The nanobody in this design covers a patch of bacterial acyl carrier protein where helices and neighbouring loops present hydrophobic side chains among acidic ones.

Target sequence: MAENVEVEKEIVSIISEISGFEEEEITPDKNFFEDLEVDSIKAIEITVALEKKFKISVRDEDIPNITTIKQAVDLVNNLLNAKES

Starting nanobody: QVQLQESGGGLVQAGGSLRLSCAASGGTISNYAMGWFRQAPGKEREFVAASSSSGGTTYYADSVRGRFTISRDNAKNTVYLEMNSLKPEDTAVYYCAAIAIEPTPSGPSGLKFFWGQGTQVTVSS

Predicted structure:
């Protein structure tokens, strides 16, 4: 119900902290690398922070396909749903 | 494209030290962020340590911070992982990775990983 909004809000907060961009600049269609200047180290930092925050394990074969905020949110929600099942 | 070969793994007692090496060919490590990952049996591969292409930024998993050190030798085109105070929980196959940002097949930029073959580290109690 409000969990999807809460997940997105927390993801945006993590990305803002690591990228240095303000939260209002971090919209669902932004590309991490092209729009938010996320480099390889920051991308790893974001992934690790998400795993820690949500207690999920992101597979390394999934990482290349996560290029936008929306894709990150969808991945986290899918992994959280898998834990509930 | 870049190819990576790890070495230096082996059996070591808890509390011991090892240094892993990752030799690169077909590409220059100064063009990549370089990382170490590990995979214990039955578990997903997990991040260990990374170094930016310039070598100015390093990042470590919480489980290894203070015990492991990633370093580069650009002249030898080689990346190292110095592992101290080893624990049985560190037992895994360790993989070196070169990491770049490249366009995906669908177009937007994403991470691209080039993986080594792995080297086994076994820490006995």
């Amino acid at each position: 119900m409000a969990e999807n909004v809460e997940v997105e809000k927390e993801i945006v907060s993590i990305i803002s902290e690591i990228s240095g961009f303000e939260e209002e600049e971090i919209t669902p269609d932004k590309n991490f690398f092209e729009d938010l200047e996320v480099d390889s180290i920051k991308a790893i930092e974001i992934t690790v922070a998400l795993e820690k925050k949500f207690k999920i394990s992101v597979r390394d074969e999934d990482i290349p396909n996560i290029t936008t905020i929306k894709q990150a949110v969808d991945l986290v929600n899918n992994l959280l749903n898998a834990k509930e099942s | 494209q870049v190819q990576l070969q790890e070495s230096g793994g082996g059996l070591v007692q808890a509390g011991g030290s090892l240094r892993l090496s990752c030799a690169a060919s077909g590409g220059t490590i100064s063009n990549y962020a370089m990382g170490w990952f590990r995979q214990a049996p039955g578990k997903e591969r997990e991040f260990v340590a990374a170094s930016s292409s310039s070598g100015g930024t390093t990042y470590y998993a919480d489980s290894v911070r203070g015990r492991f050190t990633i370093s580069r030798d650009n002249a030898k085109n080689t990346v190292y992982l110095e592992m101290n105070s080893l624990k049985p929980e560190d037992t895994a196959v360790y993989y070196c990775a070169a990491i770049a940002i490249e366009p995906t097949p669908s177009g937007p930029s994403g991470l691209k990983f080039f993986w080594g073959q792995g080297t086994q580290v076994t820490v006995s109690s």

Residues are numbered sequentially along each chain, not by an antibody scheme. All structures and binding effects here are computed, and none has been tested experimentally.

At the start, the nanobody's third binding loop, CDR3, lies against target Phe33, Glu34 and their neighbours. Its CDR2 loop and framework cover target Ile44 and Val48, and the framework adds salt bridges to target Asp60 and Lys52. Each candidate makes replacements in the template, the best nanobody so far, and is compared with it.

Problem: What happens in CDR3 with glycine in place of Ala100, leucine in place of Ser109 and tyrosine in place of Lys112?

Solution: The candidate ranks about level, and the template stays. Leu109 lacks serine's side-chain hydrogen bond to target Glu34 but keeps the backbone bonds to Asn31 and Glu34, suggesting that the hydroxyl is dispensable. Gly100 only grazes the target, and Tyr112 makes no stable contact.

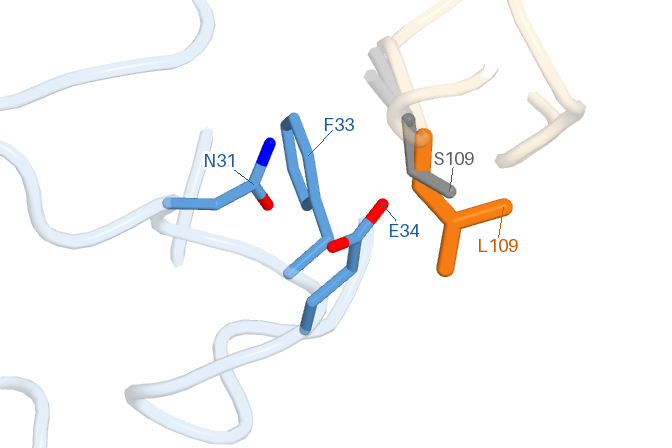
Leucine in place of Ser109 near target Asn31, Phe33 and Glu34, with the old side chain gray, the new one orange and target residues blue. Only one of the repeated predictions is pictured each time, with dashes for its possible hydrogen bonds; a bond that most other predictions lack is treated as absent in the text.

Problem: How does CDR3 fare with arginine in place of Pro103, alanine in place of Ser109 and alanine in place of Gly110?

Solution: Predicted affinity increases, making this the template. Ala109 keeps the backbone bonds and the packing on target Phe33 and Glu34, while Arg103 and Ala110 only brush the surface. The contacts show no clear cause, though alanine may stiffen the loop at 110 and arginine suits an acidic target.

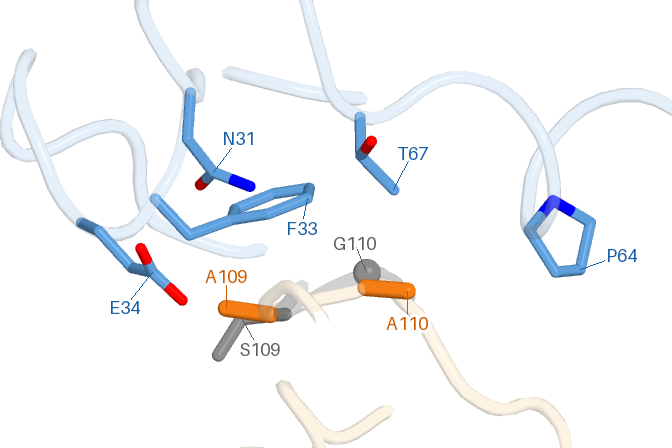
Alanines in place of Ser109 and Gly110, with target Asn31, Phe33, Glu34, Pro64 and Thr67.

Problem: What about aspartate in place of Ser52 and tryptophan in place of Tyr59, both in CDR2, with asparagine in place of Ala109?

Solution: This candidate scores far below the template. Asp52 gains packing on target Ile41, but Trp59 loses tyrosine's contacts with Ile44 and Val48, and Asn109 loses both backbone hydrogen bonds. Weakening two separate anchors probably outweighs the gain.

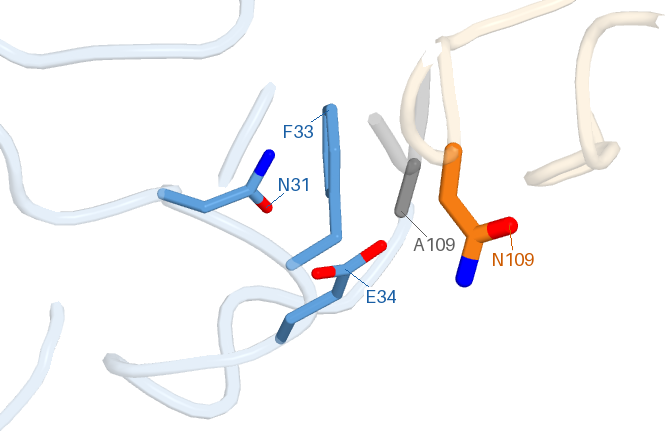
Asparagine in place of Ala109, beside target Asn31, Phe33 and Glu34.

Problem: What follows in CDR3 from asparagine in place of Thr104 and glutamine in place of Pro108?

Solution: The candidate outperforms the template in silico and succeeds it. Gln108 packs on target Thr67 as proline did, and Asn104 now grazes that residue. Nanobody Arg103 gains a salt bridge to target Glu34, while Ala109 loses its backbone bond there. Removing a rigid proline may let the loop settle into this charge pairing.

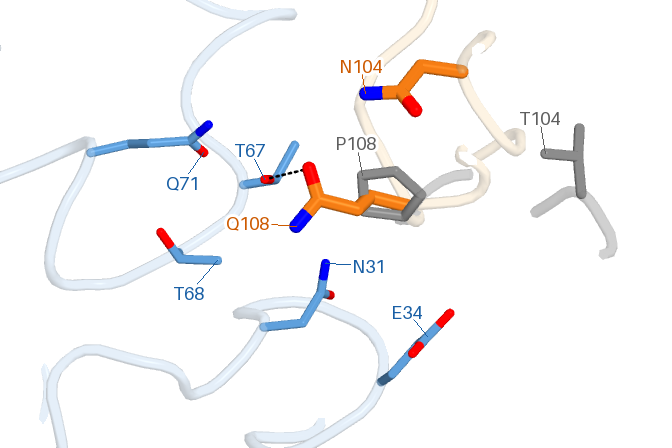
Asparagine in place of Thr104 and glutamine in place of Pro108, with target Asn31, Glu34, Thr67, Thr68 and Gln71.

Problem: How does CDR2 respond to glutamine in place of Ser51 and tryptophan in place of Tyr59?

Solution: The result is a poorer predicted binder. This time Trp59 keeps tyrosine's packing on target Ile44, Glu45 and Val48, and Gln51 only skims Ile41, as serine did. The extra bulk finds no new partners, but the contacts leave the drop unexplained.

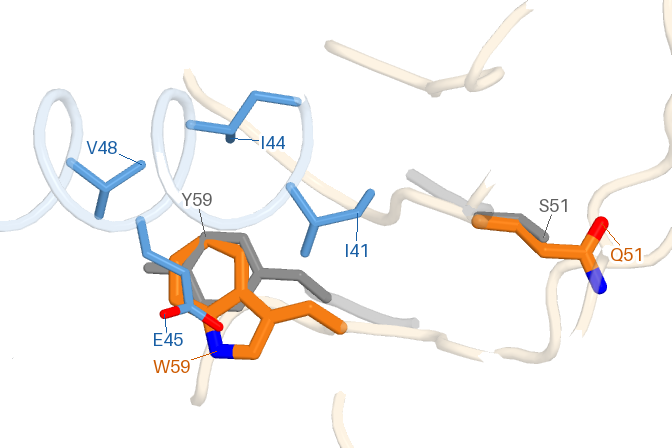
Glutamine in place of Ser51 and tryptophan in place of Tyr59, with target Ile41, Ile44, Glu45 and Val48.

Problem: What comes of glycine in place of Gln108, arginine in place of Ala109 and glycine in place of Ala110?

Solution: The candidate ranks lower. Gly108 gives up the packing on target Thr67, and Arg109 repeats alanine's contacts without forming a salt bridge to Glu34. Two glycines may also make CDR3 more costly to hold in shape.

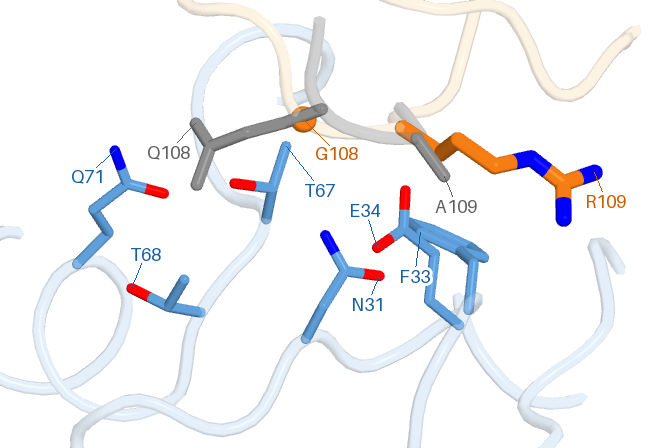
Glycine in place of Gln108 and arginine in place of Ala109, with target Asn31, Phe33, Glu34, Thr67, Thr68 and Gln71.

Problem: What happens with tryptophan in place of Ser51, proline in place of Ile99 and glutamine in place of Asn104?

Solution: Predicted affinity decreases sharply, and no reliable binding arrangement emerges. All three original residues touch the target only lightly, so the trouble may lie within the nanobody, where tryptophan could crowd CDR2 or proline distort the base of CDR3.

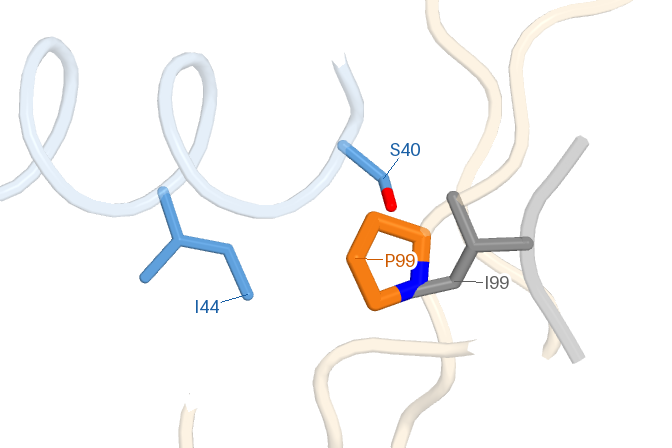
Proline in place of Ile99, near target Ser40 and Ile44.

Problem: How about tryptophan in place of Ala50 in CDR2, with threonine in place of Ile99 and tryptophan in place of Leu111?

Solution: This one ranks far lower, and its position on the target is uncertain. In the template, Leu111 nestles among target Phe33, Ser40, Ala43 and Ile63, while Ala50 and Ile99 skim Ile44. Two large rings may be more than this interface can hold.

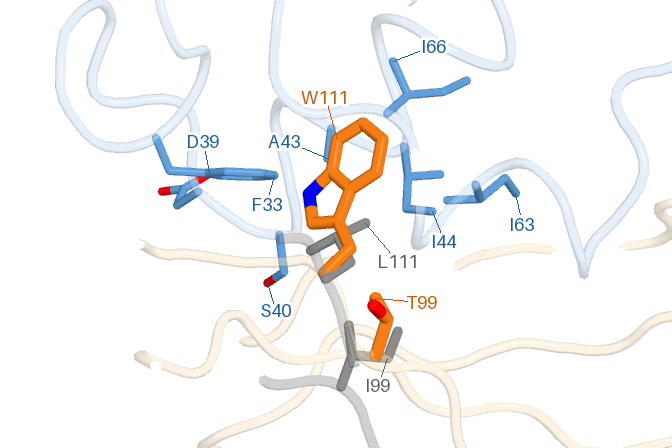
Threonine in place of Ile99 and tryptophan in place of Leu111, with target Phe33, Ser40, Ala43, Ile44, Ile63 and nearby residues.

Problem: What is the effect of glycine in place of Tyr59 and tyrosine in place of Leu111?

Solution: The candidate badly underperforms in silico. Gly59 abandons target Ile44, Glu45 and Val48. Tyr111 hydrogen-bonds to the target backbone at Phe33 and Val38 but loses leucine's packing on Phe33 and Ile63, and nanobody Ile101 leaves target Asp39. The new polar bonds apparently cannot repay so much lost packing.

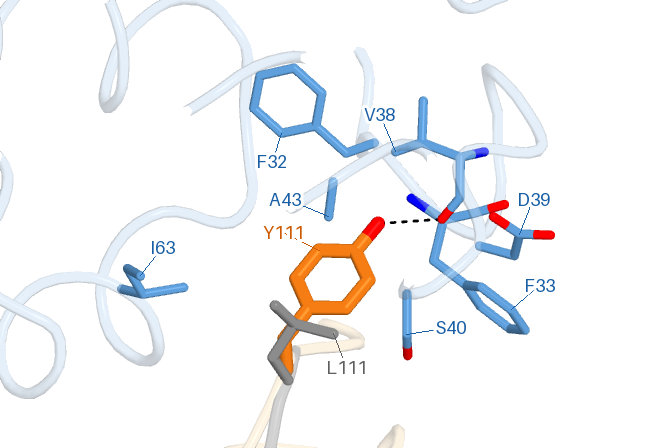
Tyrosine in place of Leu111, among target Phe32, Phe33, Val38, Asp39, Ser40, Ala43 and Ile63.

Problem: How does CDR3 do with isoleucine in place of Ala100, arginine in place of Glu102 and tyrosine in place of Lys112?

Solution: It scores above the template, and all three replacements carry forward. Tyr112 packs on target Pro64, a natural partner for an aromatic ring, and nanobody Thr57 now packs on target Ile41. Ile100 only grazes Ser40, while Arg102 has no stable contact but may ease repulsion from the acidic target. Tyr112 made no such contact in the first candidate, so its role seems to depend on the surrounding loop.

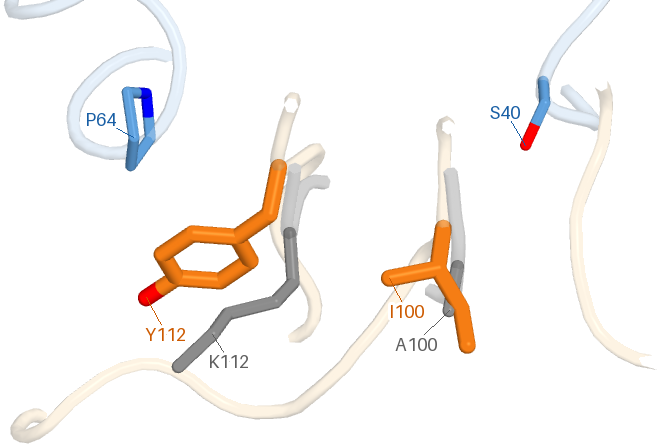
Isoleucine in place of Ala100 and tyrosine in place of Lys112, with target Ser40 and Pro64.

Problem: What about restoring threonine in place of Asn104 and serine in place of Ala109?

Solution: Predicted affinity decreases. Ser109 recovers both side-chain and backbone hydrogen bonds to target Glu34, while Thr104 loses a faint touch on Thr67. The contacts do not explain the decline, but they show that added hydrogen bonds need not improve a prediction.

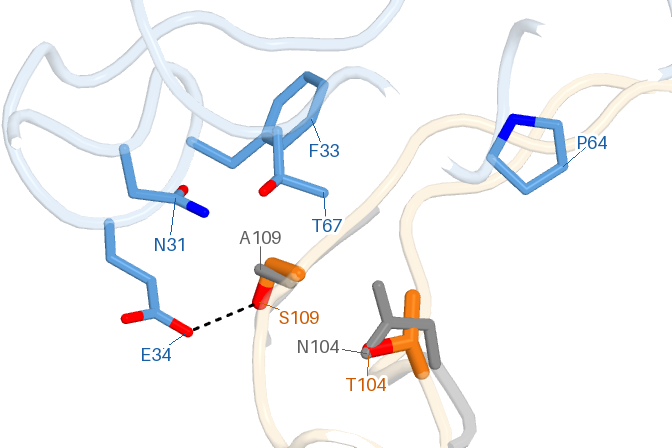
Threonine in place of Asn104 and serine in place of Ala109, with target Asn31, Phe33, Glu34, Pro64 and Thr67.

Problem: What results from methionine in place of Ala50 and phenylalanine in place of Ile99?

Solution: The candidate scores below the template. Light touches become real packing, with Met50 on target Ser40, Ile41 and Ile44, and Phe99 on Ile44. However, nanobody Leu111 loses target Ala43, hinting that the added bulk shifts an existing anchor.

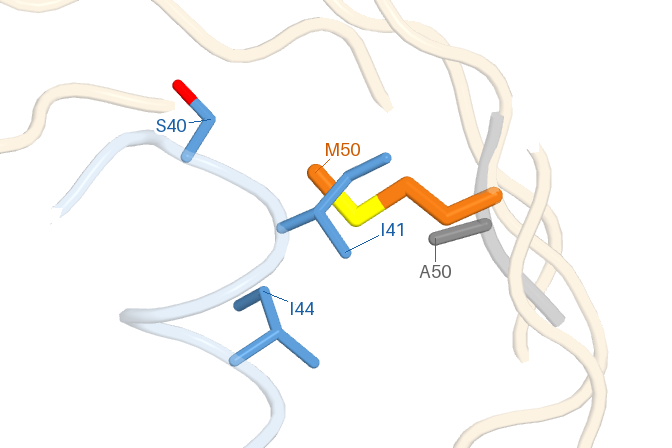
Methionine in place of Ala50, against target Ser40, Ile41 and Ile44.

Problem: What happens with phenylalanine in place of Thr57 in CDR2 and glutamine in place of Gly107 in CDR3?

Solution: This is a much poorer predicted binder, with no dependable model of the complex. Thr57 already packs on target Ile41, where a ring may not fit. Gly107, which brushes target Glu34, may permit a turn that glutamine resists.

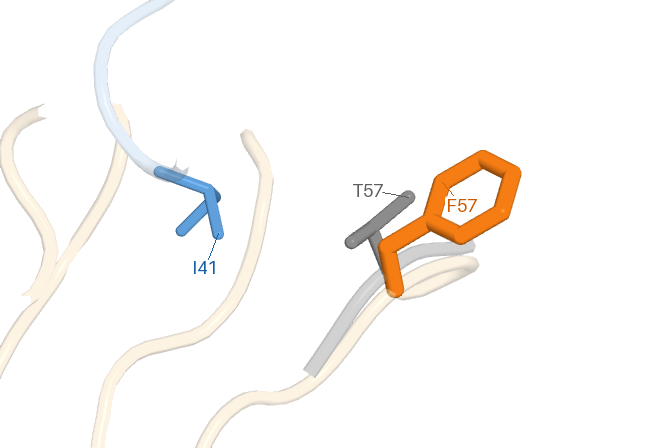
Phenylalanine in place of Thr57 near target Ile41, with the variant laid onto the template's pose.

Problem: How does CDR3 take leucine in place of Ile101, lysine in place of Arg103 and isoleucine in place of Leu111?

Solution: It ranks far lower, conservative as these replacements are. Lys103 keeps the salt bridge and Ile111 keeps leucine's partners, but Leu101 loses target Asp39, and nanobody Ala109 loses its backbone bond to target Asn31. Exact side-chain shape may matter for seating the loop.

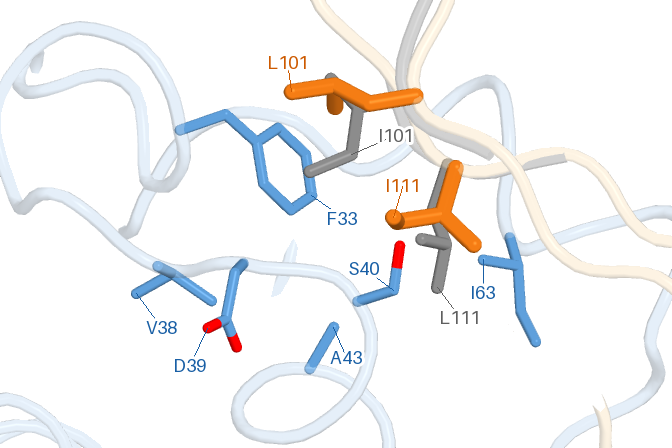
Leucine in place of Ile101 and isoleucine in place of Leu111, with target Phe33, Val38, Asp39, Ser40, Ala43 and Ile63.

Problem: What follows from serine in place of Arg103 and serine in place of Ala110?

Solution: The candidate scores far below the template and cannot be placed confidently. Serine cannot reproduce Arg103's salt bridge to target Glu34, and it brings a polar group to where Ala110 packs on target Pro64. Either could be responsible.

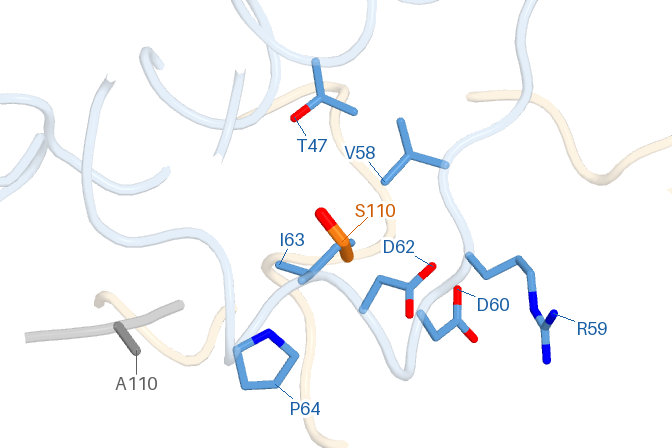
Serine in place of Ala110 near target Asp60, Ile63 and Pro64, with the variant laid onto the template's pose.

Problem: What about leucine in place of Ser52, histidine in place of Ile100 and tyrosine in place of Ile101?

Solution: Predicted affinity decreases steeply, and the binding geometry is uncertain. In the template, Ser52 packs on target Ile41, Ile100 skims Ser40, and Ile101 packs on Phe33 and Asp39. Larger side chains could crowd these sites.

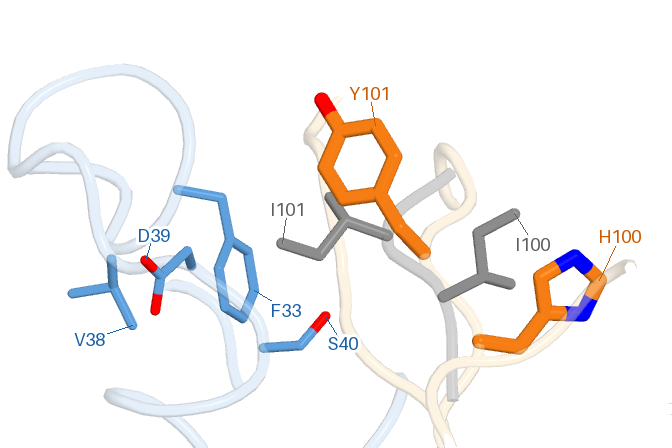
Histidine in place of Ile100 and tyrosine in place of Ile101, with target Phe33, Val38, Asp39 and Ser40.

Problem: What comes of methionine in place of Thr57, leucine in place of Ala109 and lysine in place of Leu111?

Solution: The candidate underperforms by a wide margin in silico, without a trustworthy pose. Leucine at 109 was tolerated earlier, so suspicion falls more on Met57, which may crowd target Ile41, and Lys111, which would bring a charge among target Phe33, Ala43 and Ile63.

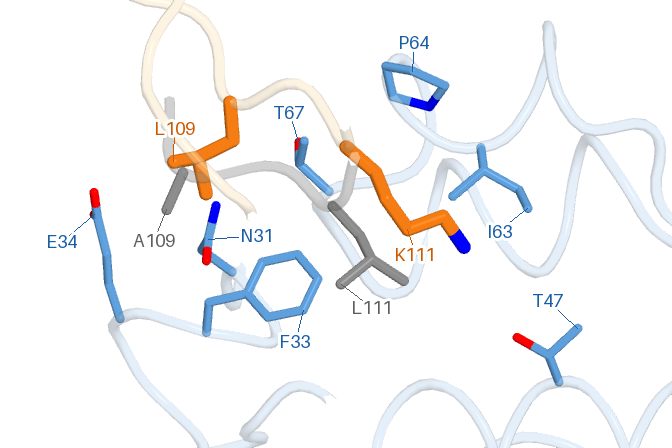
Leucine in place of Ala109 and lysine in place of Leu111 near target Asn31, Phe33, Glu34 and Ile63, with the variant laid onto the template's pose.

The best design is the template set by the tenth candidate, which ranks far above the starting nanobody and has a confidently predicted interface. Its replacements all lie in CDR3: Ile100, Arg102, Arg103, Asn104, Gln108, Ala109, Ala110 and Tyr112.

Final nanobody: QVQLQESGGGLVQAGGSLRLSCAASGGTISNYAMGWFRQAPGKEREFVAASSSSGGTTYYADSVRGRFTISRDNAKNTVYLEMNSLKPEDTAVYYCAAIIIRRNPSGQAALYFFWGQGTQVTVSS

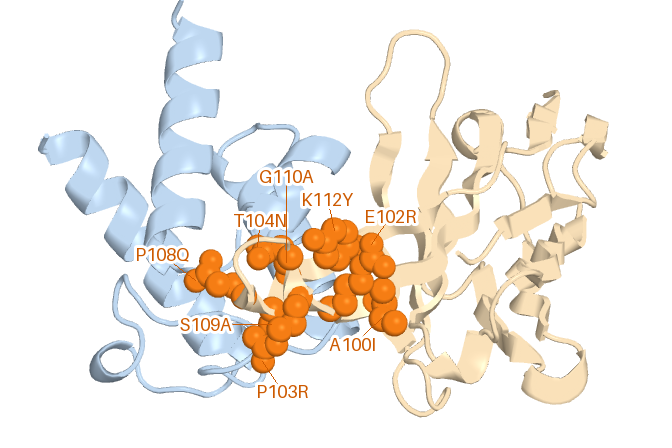
The final complex, with the target pale blue, the nanobody pale orange and side chains that differ from the start as orange spheres.

For this target, the predictions favor closely fitted hydrophobic side chains bordered by complementary charges, although grouped replacements leave individual credit uncertain. In CDR3, that means Leu111 among target Phe33, Ala43 and Ile63, with Ile101 on Phe33 and Phe113 on Ile63. Small Ala110 and aromatic Tyr112 cover target Pro64, polar Gln108 hydrogen-bonds to Thr67, and Ala109 offers its backbone to Asn31.

Elsewhere, the favored nanobody has aromatic Phe47 and Tyr59 on target Ile44, compact Ser52 and Thr57 on Ile41, and Trp115 against Asp60. Its Arg103, Arg45 and Asp62 form salt bridges to target Glu34, Asp60 and Lys52, respectively. The predictions argue against adding bulk in CDR2, replacing nanobody Tyr59, Ile101, Arg103 or Leu111, and trading established packing for extra hydrogen bonds.